Mutations in a minibinder against a snaclec agkicetin-C subunit beta-like protein

The starting design was an 86-residue minibinder that sat on its target mainly through its third and fourth helices and its N-terminal loop. The target was a snaclec agkicetin-C subunit beta-like protein from the wrasse family, Labridae, possibly represented by a single domain. All structures and outcomes described here were computed, and none was measured in an assay.

Target sequence: MEAVLVKENKTWEEALEYCRDRQSDLVSLMFEAAQKEVLKISNNSQTAQVWTGLRNLADSWLWVDGEKMMYQAWKGDEMPRCPALRHRCGALLPKEGRWESWDCTKKLNFVCHKFGGGN

Starting design: MIFRLSEEQFEELLRLKDELADPGSNKEEAAEKIERFMERVKEEAPERGKRRIRRLMEVYQGKSTEKKLEVVDFFLFLFGKSPLDR

Modelled complex:
């Protein structure tokens, strides 16, 4: 459940590679408790949103680390079903405590799981 | 250590992708070959890799050919060479 905010602006894919190079993944927010901990550290972000491990793939939302999506905090209380073409990645809005689909090519600060936990 | 496909596995998946994308192919057979490929790779992967592959296989199941190709592209991205290795 430990997480690390990275104050570098990267696209979603670049952010994922950054975390994976350090034996981690972009964070999964599986439980309300995990969400709260990530919100706390994300208050220090330099961008209005931060990247998470949320990815839309073949019309399904998933956590890139493979965790099951049991908890949801979508802005507007509704999972985006057919997001705009580029809005296939999920960002956290620290001030609102909510998730939204966003353009994967935008460069944002991001949150990795604790480093060194690869396998 | 992050799990990555071997060069042989990466090239094999590219060939299977091309077969699925080929208008003249038997789409069910091509899709099934890819599913068997993913299962084999999952068997070899460490636990975190198995979890990621299992999720991708779940998303893959029951999708149109176009959507299945999206999953294959993402599989190649996740388990292919790092940009730093190019």
């Amino acid at each position: 459940m430990e997480a690390v905010l990275v104050k570098e602006n990267k696209t979603w894919e670049e952010a994922l590679e950054y975390c994976r190079d350090r034996q981690s993944d972009l964070v999964s927010l599986m439980f309300e408790a995990a969400q709260k901990e990530v919100l706390k550290i994300s208050n220090n972000s330099q961008t209005a949103q931060v990247w998470t491990g949320l990815r839309n793939l073949a019309d399904s939302w998933l956590w890139v680390d493979g965790e099951k999506m049991m908890y949801q905090a979508w802005k507007g209380d509704e999972m985006p079903r057919c997001p705009a073409l580029r809005h296939r990645c999920g960002a956290l809005l620290p001030k609102e405590g909510r998730w939204e689909s966003w353009d994967c090519t935008k460069k944002l600060n991001f949150v990795c799981h604790k480093f060194g936990g690869g396998n | 250590m992050i799990f990555r496909l071997s060069e042989e596995q990466f090239e094999e998946l590219l060939r299977l992708k091309d077969e699925l994308a080929d208008p003249g192919s038997n789409k069910e057979e091509a899709a099934e070959k890819i599913e068997r490929f993913m299962e084999r790779v999952k068997e070899e992967a460490p636990e975190r890799g198995k979890r990621r592959i299992r999720r991708l296989m779940e998303v893959y199941q029951g999708k149109s050919t176009e959507k299945k190709l999206e999953v294959v592209d993402f599989f190649l991205f996740l388990f292919g060479k790092s940009p730093l290795d190019r």

In helix 4, binder F74 lay against target W12, R55, L57 and V64, and binder F77 against target E13 and L16. Binder V59, K63, K67, E70 and V71 gathered around target L57 to S60. From helix 3, binder R51 and R52 formed salt bridges with target E67 and D25, respectively, while binder R55 rested on target L62 and G66. The N-terminal loop ran past target E17, R20 and Q23.

M1S/K67Q was a better predicted binder than the starting design and became the best design so far. At the N-terminus, S1 gave up the backbone hydrogen bond from M1 to target Q23 and only grazed target G118 and N119. In helix 4, Q67 stayed against target A58 and replaced the salt bridge to target D59 with a hydrogen bond, while binder E70 gained contact with target L57. A neutral amide may have helped by removing a positive charge near target R88, although the two mutations were not tried separately.

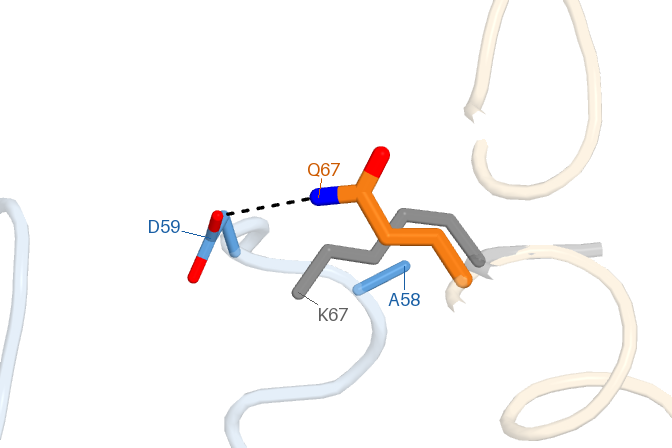
K67Q beside target A58 and D59, with the old side chain in gray, the new one in orange and target residues in blue. In every panel, a dashed line is a polar contact in that particular model; the text goes by what most predictions agree on, which may be fewer bonds.

K63Y/F77R, built on M1S/K67Q, was expected to reduce affinity greatly. In the loop before helix 4, Y63 preserved the lysine's hydrogen bonds to target S60 and the backbone of target A58. R77 formed a salt bridge with target E13 but lost the phenylalanine's packing against target L16 and E17. Placing a charge where a ring had covered a leucine was a plausible cause, though a cost from the bulkier Y63 could not be excluded.

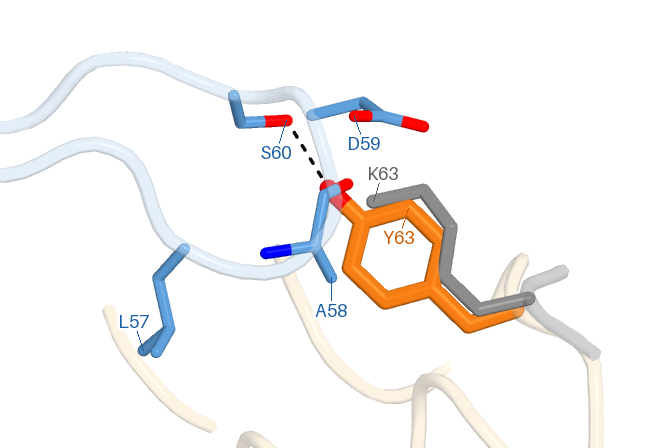
K63Y with target L57, A58, D59 and S60.

The helix 3 pair R55E/V59I gave a poorer predicted binder. Binder R55 had stretched across target L62, G66 and K68, whereas the shorter, acidic E55 scarcely reached L62 and G66. I59 kept the valine's contacts and added target L62, but nearby binder K63 lost its hold on target A58. Either the missing arginine or crowding by the larger isoleucine could have been responsible.

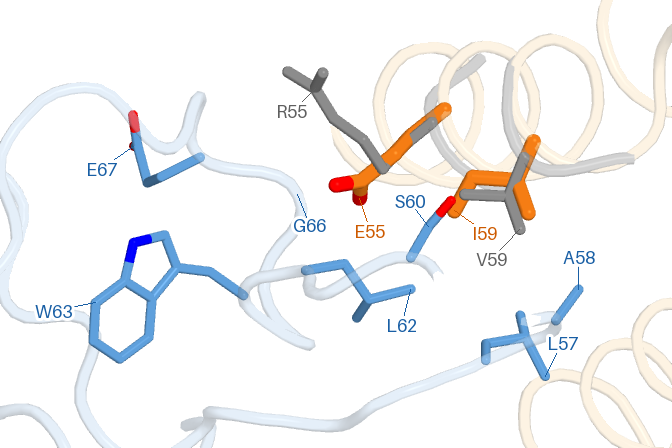
R55E and V59I with target L57, A58, S60, L62, W63, G66 and E67.

I2L/K81R left predicted affinity about the same and was not kept. In the N-terminal loop, L2 lay against target R20 as the isoleucine had and also reached target F115, while binder R48 lost a hydrogen bond to the backbone of target G118. Loop position 81 had no stable contact with the target as either residue. Both mutations preserved side-chain character, which was consistent with the outcome.

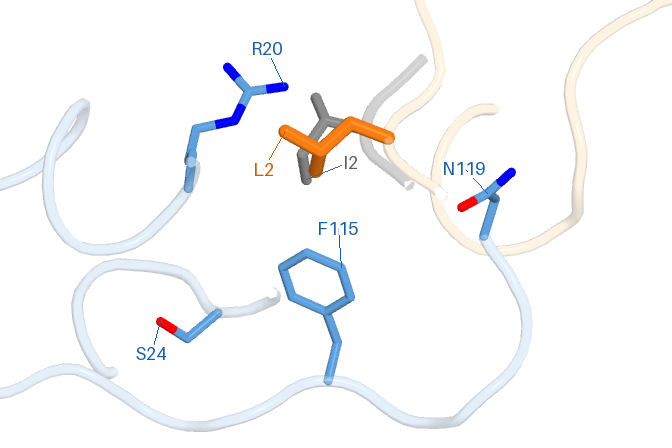
I2L with target R20, S24, F115 and N119.

E47I/R51Q, in helix 3, was a comparable predicted binder, so M1S/K67Q remained the best design so far. I47 lost the glutamate's marginal contact with target N119. Q51 retained the hydrogen bond to the backbone of target D65 and the packing against target G66, but no longer engaged target E67. The salt bridge to E67 therefore appeared dispensable.

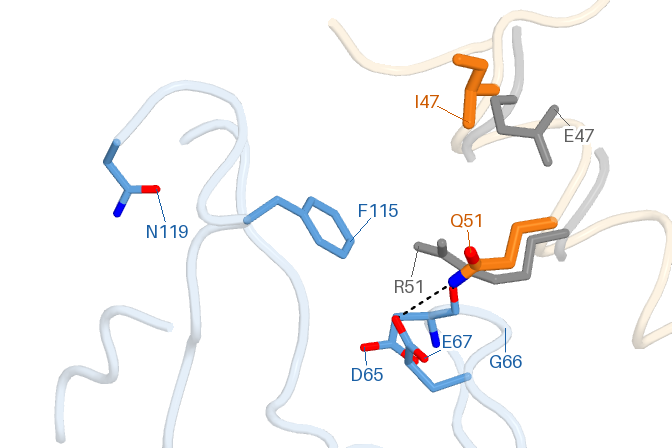
E47I and R51Q with target D65, G66, E67, F115 and N119.

I2V/F74K was a far poorer predicted binder. The variant could not be placed reliably on the target, so only the earlier contacts could be interpreted. I2V trimmed a side chain that had touched target R20. F74K put a flexible, charged residue where a ring had nestled among target W12, R55, L57 and V64. That largely nonpolar patch, which already held a positive charge, would be expected to suit lysine badly, making F74K the likelier cause.

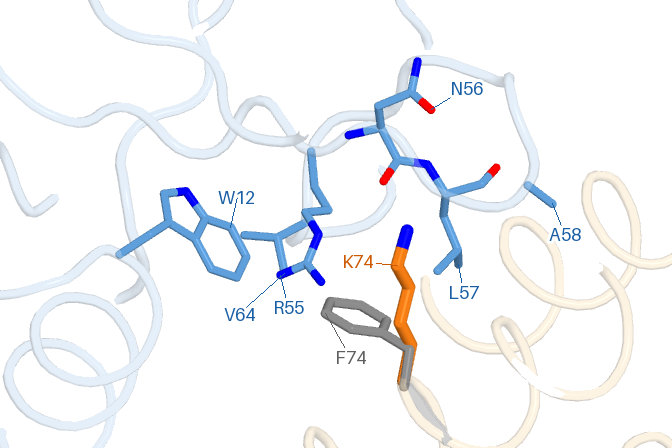
F74K, overlaid on the earlier design's pose, with target W12, R55, N56, L57, A58 and V64.

I2D/F77W was expected to enhance affinity and was carried forward, making M1S/I2D/K67Q/F77W the best design so far. D2 remained against target R20 and added a salt bridge to it. W77 kept target E13 and L16 and exchanged contact with target E17 for W12, while binder R52 gained a hydrogen bond to the backbone of target V64. An acid plausibly suited target R20, which had binder R4 and R52 close by, and the indole offered a broader packing surface. Either mutation or both could have supplied the gain.

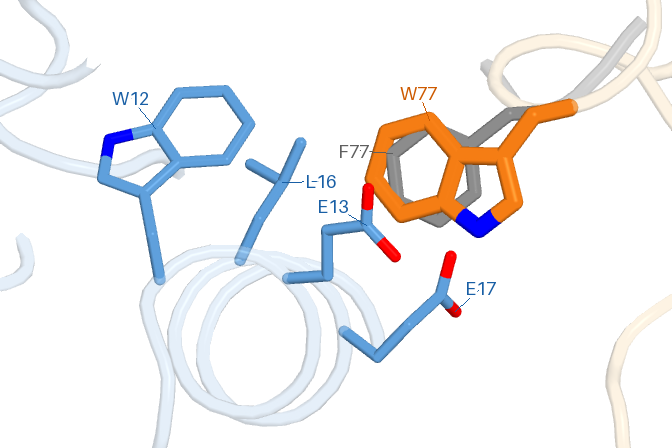
F77W with target W12, E13, L16 and E17.

On this new background, R55Y/V59W produced a much poorer predicted binder, for which no dependable binding arrangement emerged. Binder R55 had lain along target L62, G66 and K68 and hydrogen-bonded to the G66 backbone, and binder V59 had fitted against target L57 and S60. Two bulky rings one turn apart may have prevented helix 3 from seating there.

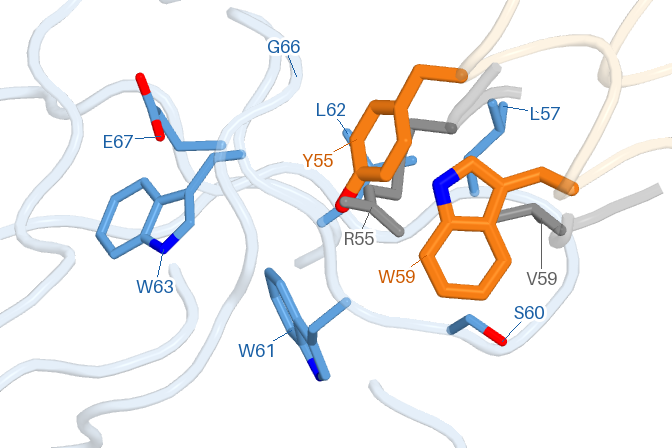
R55Y and V59W with target L57, S60, W61, L62, W63, G66 and E67.

R51N/L78E was expected to reduce affinity. The short N51 lost the salt bridge to target E67 and only brushed target D65 and G66. In helix 4, E78 replaced a backbone hydrogen bond to target R20 with packing and a salt bridge, but binder D2 lost its own contacts with that arginine. The new acid may thus have merely displaced an existing partner while helix 3 lost some of its grip.

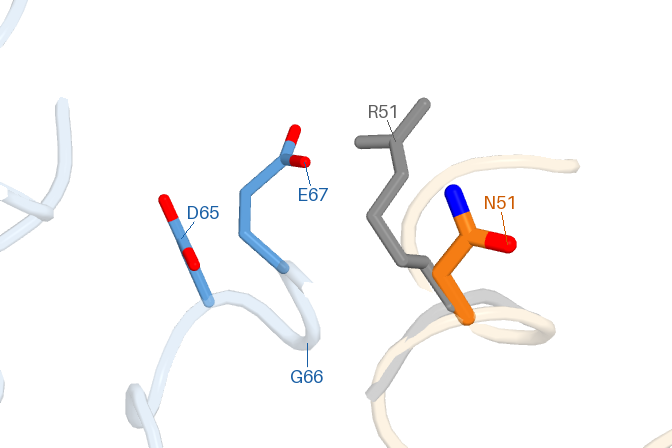
R51N with target D65, G66 and E67.

With E47P/W77Y, predicted affinity was essentially unchanged, and neither mutation was retained. P47 lost contact with target N119. Y77 still covered target E13 and L16 but no longer reached target W12. This suggested that another aromatic ring could serve at position 77 and that its contact with W12 was not essential.

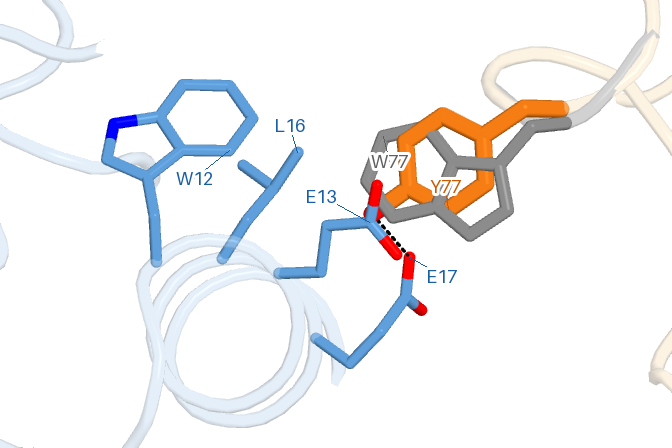
W77Y with target W12, E13, L16 and E17.

R52Y/V59Q was expected to reduce affinity sharply. Y52 lay against target D25, V64 and D65, but offered D25 only a hydrogen bond in place of a salt bridge and lost the bond to the V64 backbone. Q59 stayed on target L57 and shifted from target S60 to L62, placing a polar amide against two leucines. The lost charge pair and this mismatch in polarity were both plausible causes.

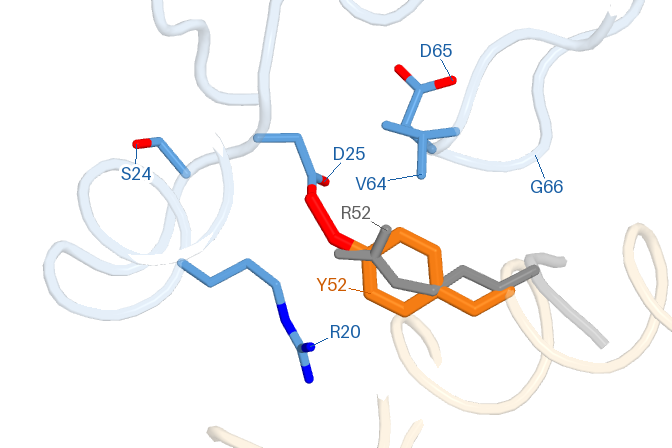
R52Y with target R20, S24, D25, V64, D65 and G66.

F3Y/R51Q was about as good a predicted binder as the best design so far and was not adopted. Y3 lost the backbone hydrogen bond from F3 to target R20, keeping only a faint contact. Q51 stayed against target G66 and hydrogen-bonded to target E67 and the D65 backbone. Once again, glutamine seemed long and polar enough to stand in for arginine here.

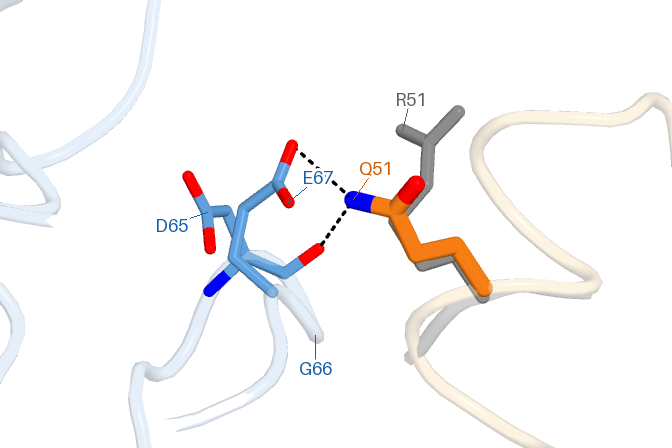
R51Q with target D65, G66 and E67.

D2V/W77F yielded a poorer predicted binder. V2 still touched target R20 and made a backbone hydrogen bond to target Q23, but could not form the salt bridge. F77 kept target E13 and L16 without reaching W12, and binder R52 lost its bond to the backbone of target V64. This near reversal of I2D/F77W supported the value of that pair without separating its members, although the tolerance of Y77 hinted that the acid mattered more.

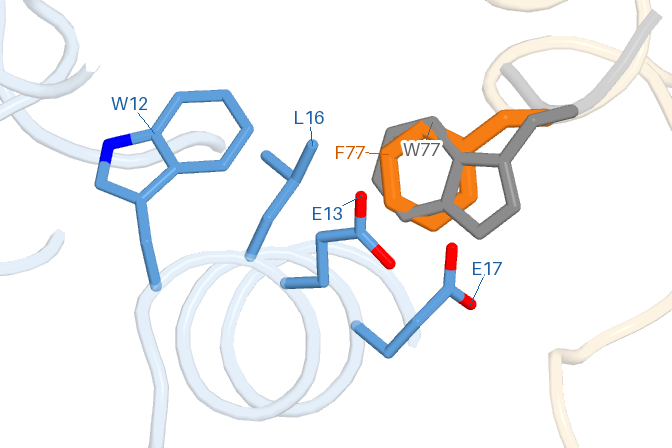
W77F with target W12, E13, L16 and E17.

For R52E/L78M, the prediction was reduced affinity. Reversing the charge at position 52 created a salt bridge with target R20, but set an acid beside target D25 and removed the hydrogen bond to the backbone of target V64. M78 lay against target R20 and V64 and lacked the leucine's backbone hydrogen bond to R20. Together with R52Y/V59Q, this suggested that position 52 was better used to pair with target D25, even with R20 nearby.

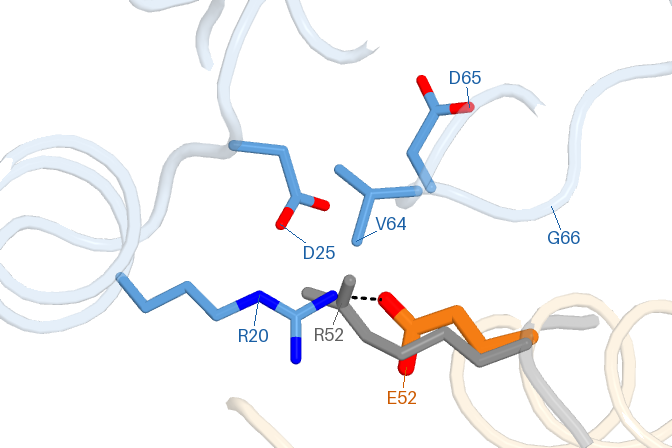
R52E with target R20, D25, V64, D65 and G66.

E47S/R48K made no appreciable difference to predicted affinity and was set aside. S47 lost contact with target N119. R48 had rested on target F115 and hydrogen-bonded to the backbone of target G116, whereas K48 only skimmed target S24 and D25. Contacts between this end of helix 3 and the target's glycine-rich C-terminal tail therefore seemed to contribute little.

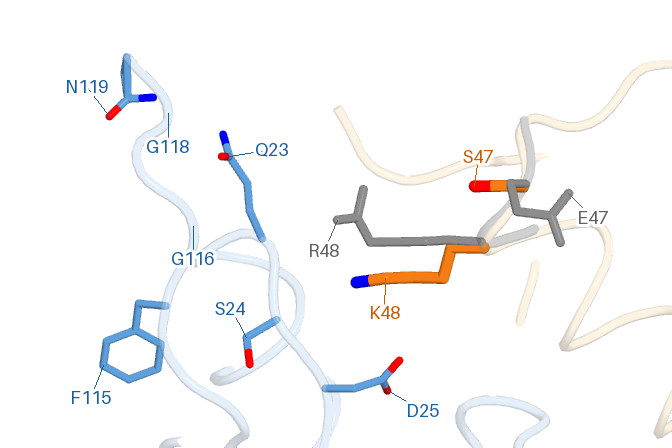
E47S and R48K with target Q23, S24, D25, F115, G116, G118 and N119.

Q67K/E70Y, in helix 4, was a similar predicted binder and was not carried forward. K67 restored the original salt bridge to target D59. Y70 lost the glutamate's hydrogen bond to the backbone of target A58 and most of its contact with target L57. The mutations may have offset each other or each mattered little, so the earlier gain from M1S/K67Q could not be assigned to Q67 alone.

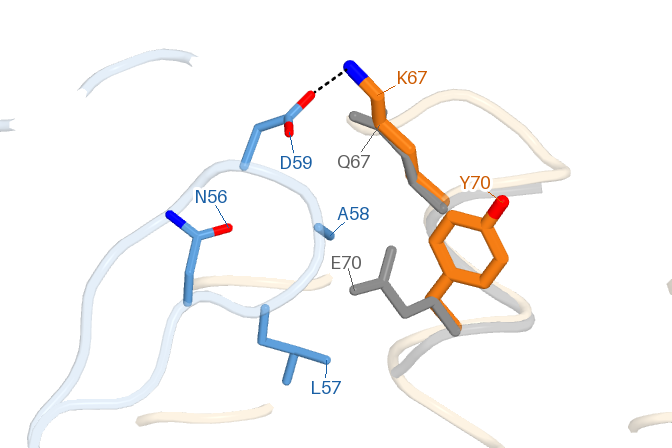
Q67K and E70Y with target N56, L57, A58 and D59.

The best design overall was M1S/I2D/K67Q/F77W. It was a far better predicted binder than the starting design, and its interface was modelled with confidence.

Final design: SDFRLSEEQFEELLRLKDELADPGSNKEEAAEKIERFMERVKEEAPERGKRRIRRLMEVYQGKSTEQKLEVVDFFLWLFGKSPLDR

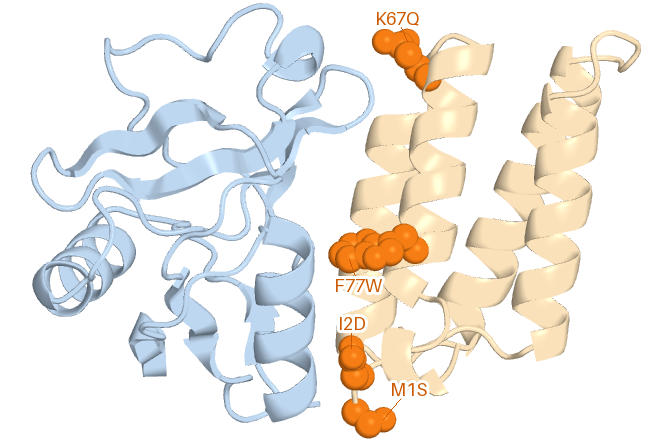
The final complex, with the target in pale blue, the binder in pale orange and the side chains that differ from the start as orange spheres.

Because every variant carried two mutations, the preferences of single positions remained inferences. The predictions favored an aromatic face on binder helix 4, with phenylalanine at 74 against target W12, R55, L57 and V64, and tryptophan or tyrosine at 77 over target E13 and L16. On helix 3, they favored a small nonpolar valine at 59 against target L57, arginine at 52 paired with target D25, and arginine at 55 along target L62, G66 and K68. They also favored aspartate at binder position 2 beside target R20, and a long polar residue, arginine or glutamine, at 51. Binder S1 and Q67 were favored as a pair, while positions 3, 47, 48, 70 and 81 tolerated the mutations tried.

The changes to avoid, on these predictions, were a positive charge at binder position 74 or 77, a larger or polar residue at 59, and replacement of the arginines at 52 and 55. A short side chain at 51 combined with a competing acid at 78 was also disfavored.